Student: The target is a rhamnosyl transferase from Alphaproteobacteria, possibly just one domain of it, and the binder is a 65-residue minibinder.

Target sequence: MVDRVQVQGLCRFSFPCTGGFKKYHEDLEERRAALYSPIRLDQRLTWFEHVALPALRAQTDKDFTLHLLLGEDFPQPWRDRLMRLIADLPQIVPVFRAAGDHRSVCREVLWAGRDPQAATVAEFRLDDDDAVAVNYVQSLRRNWPRVRKLVSATGRLALDQGKGMVLEACDTGAIVPHLFLTMCWTPGLALYLRPDDTGTIMDFPHHKIWHRVPFVSLTEQVMFIRGDHATNDARTPWNATAPVANAPGDLGALLKTRFDIDLDAFAMAWQALDHG

Starting binder: MSESLKKQYEEKRALAEEVAREFFKTSPEIDEVEIFLYLNDEENPARLIPVGFIFSKEDYDSLFN

In silico complex, binder last:
């Protein structure tokens, strides 16, 4: 008898909320206005279309759900544009909610999606400008038999696949990939838990999950993309150079094979936008 | 280290080693597995004592082949 592994994720797409890990919000209306600015929405939809969606469409294992969390007031014409972008992907399920407490909204969405008959739920989060590799869902399902004894002993287990790339949107308009190695700061970090667990993947900031949840780290394959498009050539400590000797062109082929990303098409679309 | 913590450590190490063996047996392309677990401090139950285990394919080959 083969264990049922349910794979589900959450992507917040410009969702206005209060009370995240750090509170900024007495200014919910200001946050909402910033999130829904036309320039920003054009930028986020362009990243989503060219970076996040290709690998989701090309998953080798299609048995997954990605909940796409949207405000009930998500504005037109971006709402129609987003629905057209995902129309061929029944695995991406739009969920419209009123603005509210971050933790409560995310928990409601993920809990409602859980199959109570599953042996485990593998939950992941994905920012709208990040990506996971084409074999990502398969990797979660195939790794379950390897780690299930750990999960039984611990109740929860994170699977961290911390080899990936950063896509840097430079001031010149170029999109430059960088190889990147990290631990628990990973798009597509996943959490195996019981269907009746009161927590979710969204209860943890990525960089702090290792303080609270046991984990297994695998770094053999390139498994994620992290977008970086607000940085003016500055590099953060978490974005420190992996020891990559190769020119960026070598990484362009990897973007296609691992993520089904057409880097030239993305760069053209990005350069055509009004960046303010 | 208390006798309870030593026992927990040995139990967690044995479990981690079993899991690493399964990775190397079923995924020949994986060269290294890192596993991070916790011990419970009985004198301060609110504190989790982290323990890390790193296994390489070389370790697996030398010990079990």
């Amino acid at each position: 008898m083969v264990d049922r592994v349910q794979v589900q994720g959450l992507c917040r797409f410009s969702f206005p909320c209060t009370g995240g890990f750090k509170k900024y919000h007495e200014d919910l209306e200001e946050r909402r206005a910033a999130l829904y600015s036309p320039i920003r929405l054009d930028q986020r939809l362009t990243w989503f279309e060219h970076v996040a969606l290709p690998a989701l469409r090309a998953q080798t294992d299609k048995d997954f759900t990605l909940h796409l969390l949207l405000g009930e007031d998500f504005p037109q014409p971006w709402r129609d544009r987003l629905m057209r972008l995902i129309a061929d992907l029944p695995q991406i399920v739009p969920v419209f909610r009123a603005a509210g407490d971050h933790r409560s909204v995310c928990r409601e969405v993920l809990w409602a999606g859980r199959d109570p008959q599953a042996a485990t739920v593998a939950e992941f989060r994905l920012d709208d400008d990040d990506a996971v590799a084409v074999n990502y869902v398969q990797s979660l399902r195939r790794n379950w038999p390897r780690v299930r004894k750990l999960v039984s002993a611990t109740g929860r287990l994170a699977l961290d696949q911390g080899k990936g790339m950063v896509l840097e949107a430079c001031d010149t308009g170029a999109i430059v990939p960088h190889l990147f190695l990290t631990m628990c700061w990973t798009p597509g970090l996943a959490l195996y838990l019981r269907p009746d667990d009161t927590g979710t993947i969204m209860d943890f900031p990525h960089h702090k999950i290792w303080h609270r949840v046991p984990f297994v780290s695998l770094t053999e394959q390139v498994m994620f993309i992290r977008g970086d498009h607000a940085t003016n050539d500055a590099r953060t400590p978490w974005n420190a150079t992996a020891p990559v000797a190769n020119a960026p062109g070598d990484l362009g082929a990897l973007l296609k094979t691992r993520f089904d990303i057409d880097l030239d098409a993305f760069a053209m679309a990005w350069q055509a936008l009004d960046h303010g | 280290m208390s006798e309870s913590l030593k026992k927990q450590y040995e139990e967690k190490r044995a479990l981690a080693e079993e899991v690493a063996r399964e990775f190397f047996k079923t995924s020949p392309e994986i060269d290294e597995v890192e596993i991070f677990l916790y011990l419970n401090d009985e004198e301060n139950p609110a504190r989790l004592i982290p323990v890390g285990f790193i296994f390489s394919k070389e370790d697996y080959d030398s010990l079990f082949n």

Where do they meet?

Tutor: The target offers a helical patch including R146, V147, K149 and L150, a strand running from F215 to T219, and the stretch from W210 to P214 just before it. The binder lays its first helix against the patch and pairs its first strand with the target's. All the complexes here are computer models, and the binding outcomes are predicted from them rather than measured.

Student: Each round tries a replacement on the baseline, the best binder so far. What does E34D do in the binder's first strand?

Tutor: The modelled interaction is essentially unchanged. Both residues hydrogen bond to target S217 backbone to backbone, which a shorter side chain can do equally well.

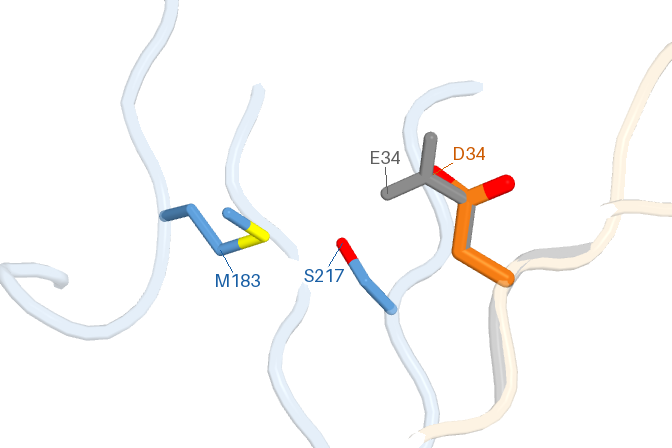
Binder replacement E34D near target M183 and S217, with the old side chain gray, the new one orange and target residues blue. In every panel, a dashed line is a polar contact in that particular model; a bond that most other predictions lack is treated as absent in the text.

Student: And E34N, removing the charge?

Tutor: It also ties by the score. The S217 bond persists, and binder D31 no longer sits near the like-charged target E220. Position 34 seems to contribute mainly its backbone.

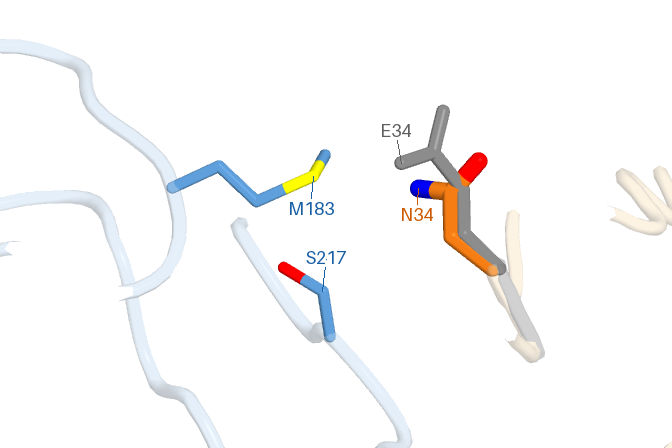
E34N beside target M183 and S217.

Student: What about I35V, next along the strand?

Tutor: The modelled interaction gets weaker. Isoleucine touches both L150 and V216 on the target, while valine, one carbon smaller, reaches only V216. Binder F23 picks up target N143, but that apparently cannot replace the hydrophobic contact with L150.

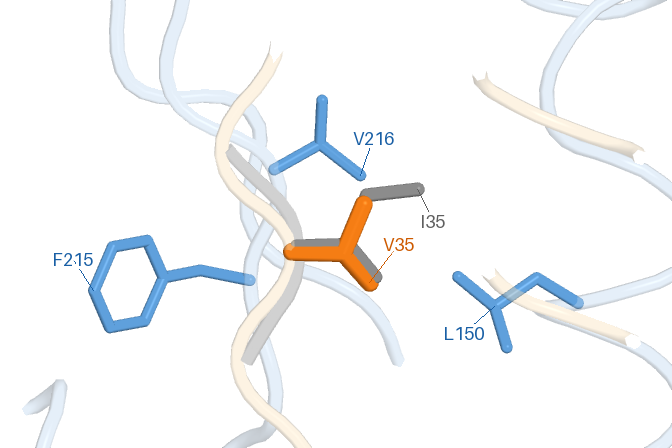
I35V with target L150, F215 and V216.

Student: V19I adds a carbon in the binder's first helix. How does it fare?

Tutor: It is inferior by the score. Either residue rests against target L150, so the extra bulk finds no new partner. Binder E29 and I30 now approach target E220, with E29 taking over the unfavorable charge pairing from D31. Crowding may shift the binder, though the contacts don't settle the cause.

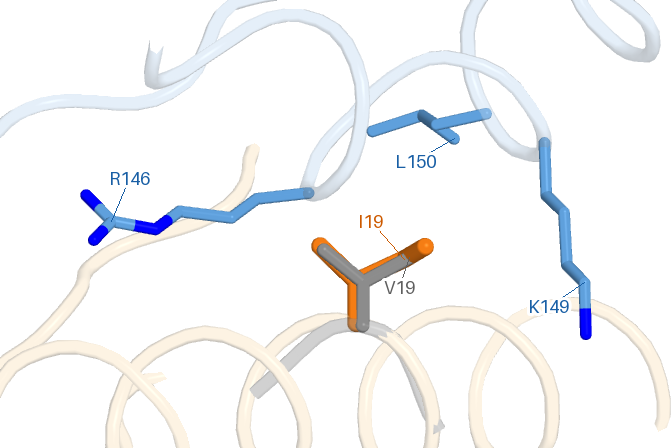
V19I with target R146, K149 and L150.

Student: What happens with Y38K, at the end of the strand?

Tutor: The modelled interaction holds steady. Lysine gives up the tyrosine's packing against target V213 and P214 but still hydrogen bonds to the backbone of W210 and H211. That suggests a hydrogen-bond donor matters more here than a ring.

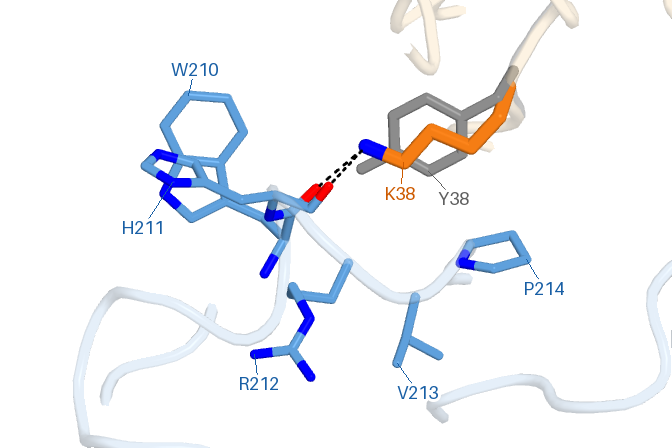
Y38K along target residues W210 to P214.

Student: And F23E, in the first helix?

Tutor: The modelled interaction gets far weaker, and the binder cannot be placed reliably. The phenylalanine nestles among target R146, V147, V216 and L218, bridging helix and strand. Despite the nearby arginine, a carboxylate is probably costly to bury in such a greasy spot.

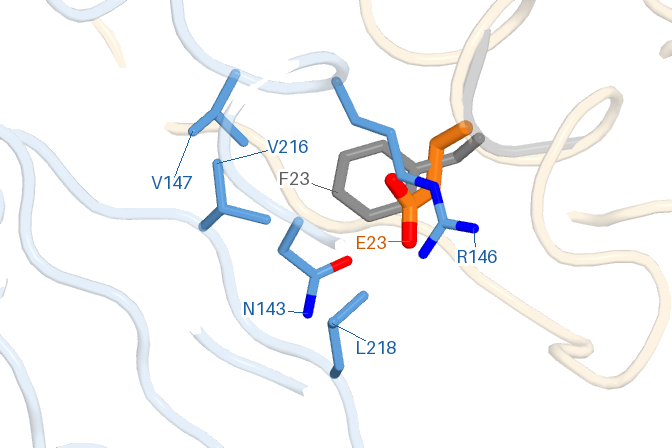
F23E laid onto the earlier design's pose, with target N143, R146, V147, V216 and L218.

Student: How does T26L do, a turn further along?

Tutor: By the score, it is inferior. Threonine hydrogen bonds to target R146 through both side chain and backbone, whereas leucine has no hydroxyl and only grazes it. Binder E22 also loses touch with R146, and binder V33 with target L218. A small polar residue seems to suit this spot.

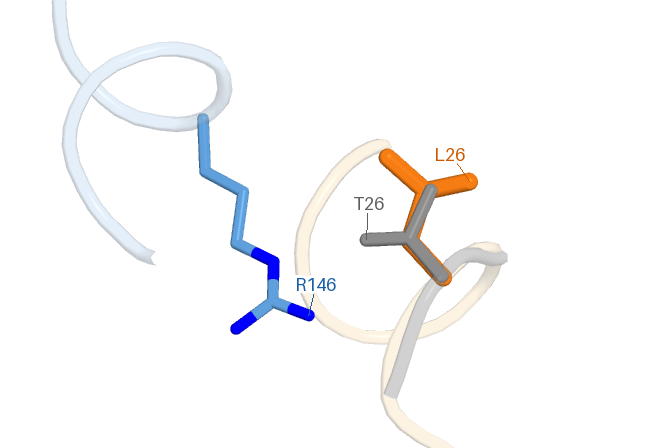
T26L next to target R146.

Student: What about S27E, in the following loop?

Tutor: There is no real change by the score. The serine's hydrogen bond to target R146 becomes a salt bridge, perhaps an even trade because charged groups must shed water to pair. The baseline is still the starting binder.

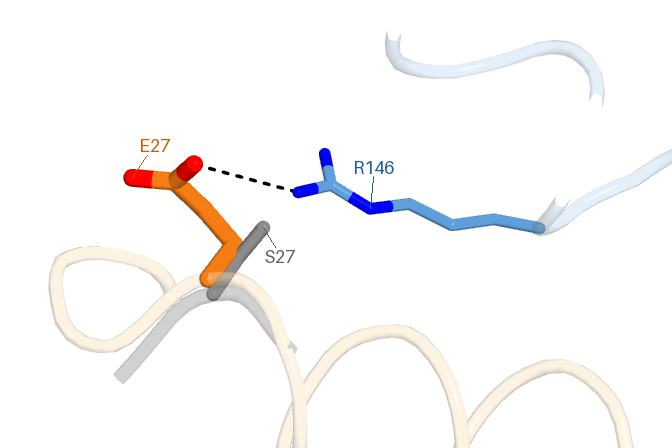
S27E next to target R146.

Student: What does L15A do, earlier in the helix?

Tutor: It makes the modelled interaction much weaker, leaving no trustworthy binding arrangement. Leucine lies against target K149 and L150, and alanine is probably too short to cover them. Even a lysine offers a hydrocarbon stem to pack against.

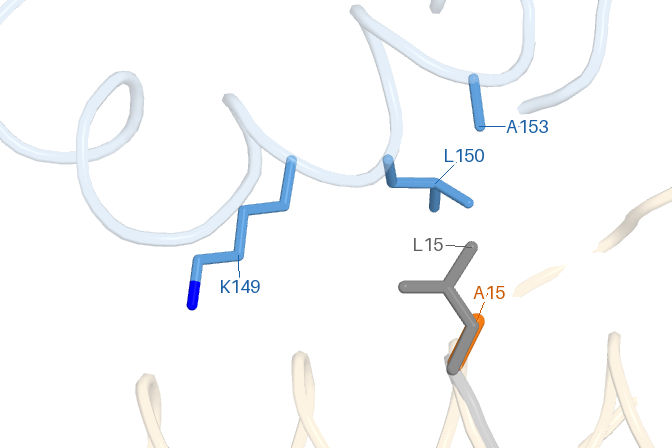
L15A with target K149, L150 and A153.

Student: And F36Y, in the binder's first strand?

Tutor: The modelled interaction gets stronger, so Y36 enters the baseline. Both rings sit against target M183 and F215, and both residues pair with the F215 backbone. The added hydroxyl shows no new bond, so the contacts leave the gain unexplained.

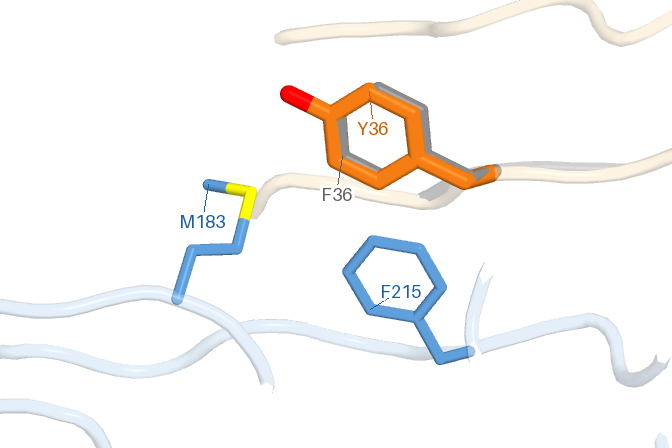
F36Y with target M183 and F215.

Student: What comes of E32A, near the start of that strand?

Tutor: It is level with the baseline by the score, and E32 stays. The glutamate only brushes target S217 and L218, and alanine brushes just L218, so there seems little to lose.

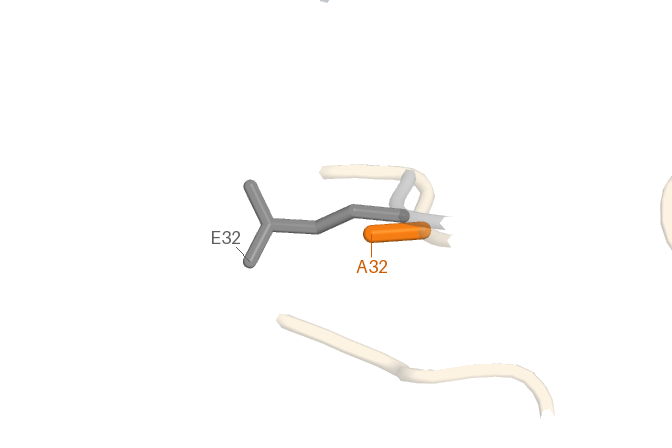
E32A, with no target residue close enough to be drawn.

Student: Is L37N any different?

Tutor: Again the modelled interaction stays about the same, so L37 remains. Asparagine trades target L150 for P214. Binder V19 gains target V147, while binder Y38 loses a hydrogen bond to the H211 backbone and its contact with R212. These shifts may cancel out.

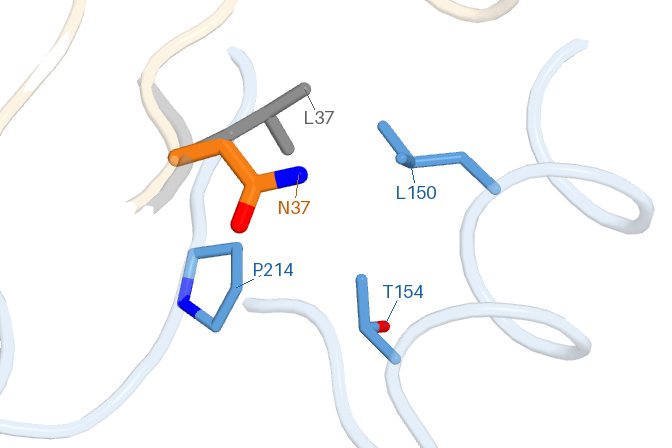
L37N with target L150, T154 and P214.

Student: What about reversing a charge with E32R?

Tutor: That is superior by the score, and R32 joins Y36 in the baseline. Arginine lightly touches target S217 and L218, as before, and now also E220, though without a salt bridge. Since simply removing the negative charge with alanine makes no difference, a loose attraction to E220 is a plausible reason.

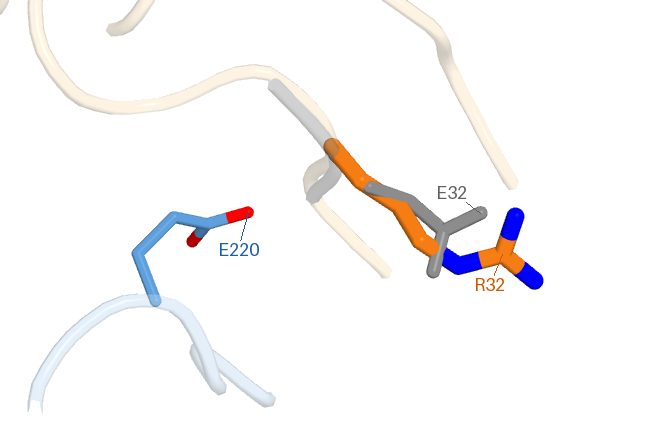
E32R near target E220.

Student: How does F23D fare on this baseline?

Tutor: It is far inferior by the score, with no dependable placement of the binder. Like glutamate, aspartate removes the ring that fits among target R146, V147, V216 and L218. Both acids probably suffer from lost packing and an ill-placed charge, and these rounds cannot separate the two.

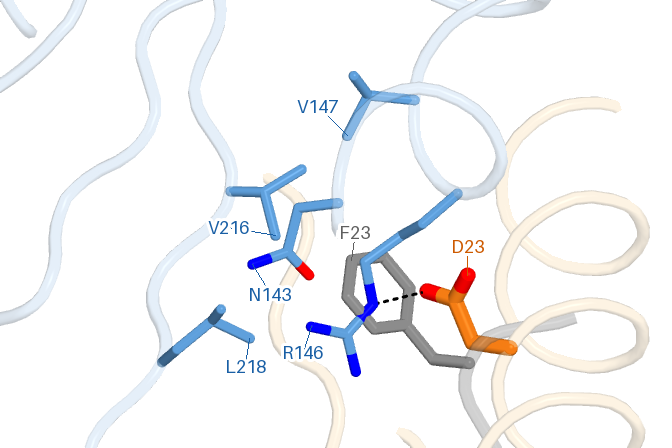
F23D with target N143, R146, V147, V216 and L218.

Student: And Y38Q?

Tutor: The modelled interaction gets stronger, and Q38 is kept. In this baseline, tyrosine hydrogen bonds to the backbone of target W210, H211 and R212. Glutamine bonds to that of W210 and V213 and still lies against H211 through P214. Its amide can both donate and accept, which may fit this backbone better than tyrosine or lysine does.

Other contacts move too. Binder V19 gains target K149, S27 bonds to R146, and E29 nears E220. Meanwhile binder E22 loses R146, T26 loses its backbone bond to it, and F23 loses V216. The gain may therefore not be purely local.

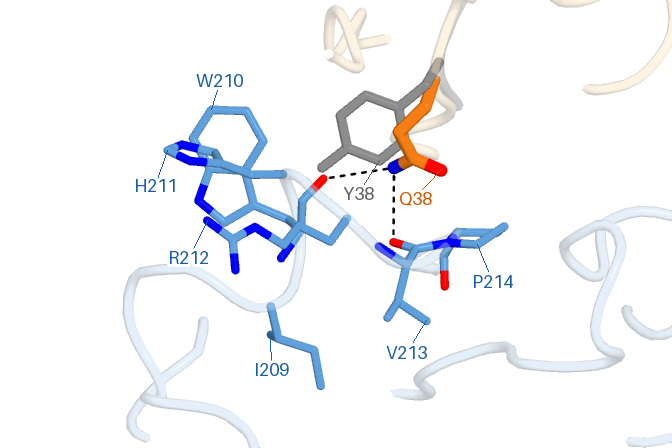
Y38Q along target residues I209 to P214.

Student: Which design is best overall?

Tutor: The one carrying F36Y, E32R and Y38Q. It is far superior to the start by the score, and its interface is predicted with confidence.

Final binder: MSESLKKQYEEKRALAEEVAREFFKTSPEIDRVEIYLQLNDEENPARLIPVGFIFSKEDYDSLFN

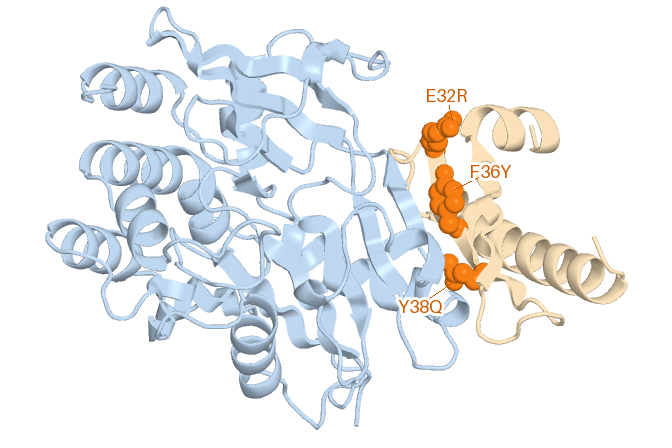
The whole final complex, with the target pale blue, the binder pale orange and side chains that differ from the start as orange spheres.

Student: So what does this target want from a binder?

Tutor: The predictions favor hydrophobic cover for target V147, L150, L218 and the stem of K149, supplied by binder L15, V19, F23 and I35. Fit matters, with valine preferred to isoleucine at 19 and the reverse at 35. Target R146 suits polar partners, namely threonine at binder position 26 and serine or glutamate at 27.

They also favor a binder strand paired backbone to backbone with target F215, S217 and T219. Along it, positions 34 and 37 tolerate the replacements tried, while the preferred side chains are arginine at 32 near target E220, tyrosine at 36 against M183 and F215, and glutamine at 38 bonding to the backbone of W210 and V213. Above all, the predictions argue against an acid at 23 or alanine at 15, and less sharply against leucine at 26.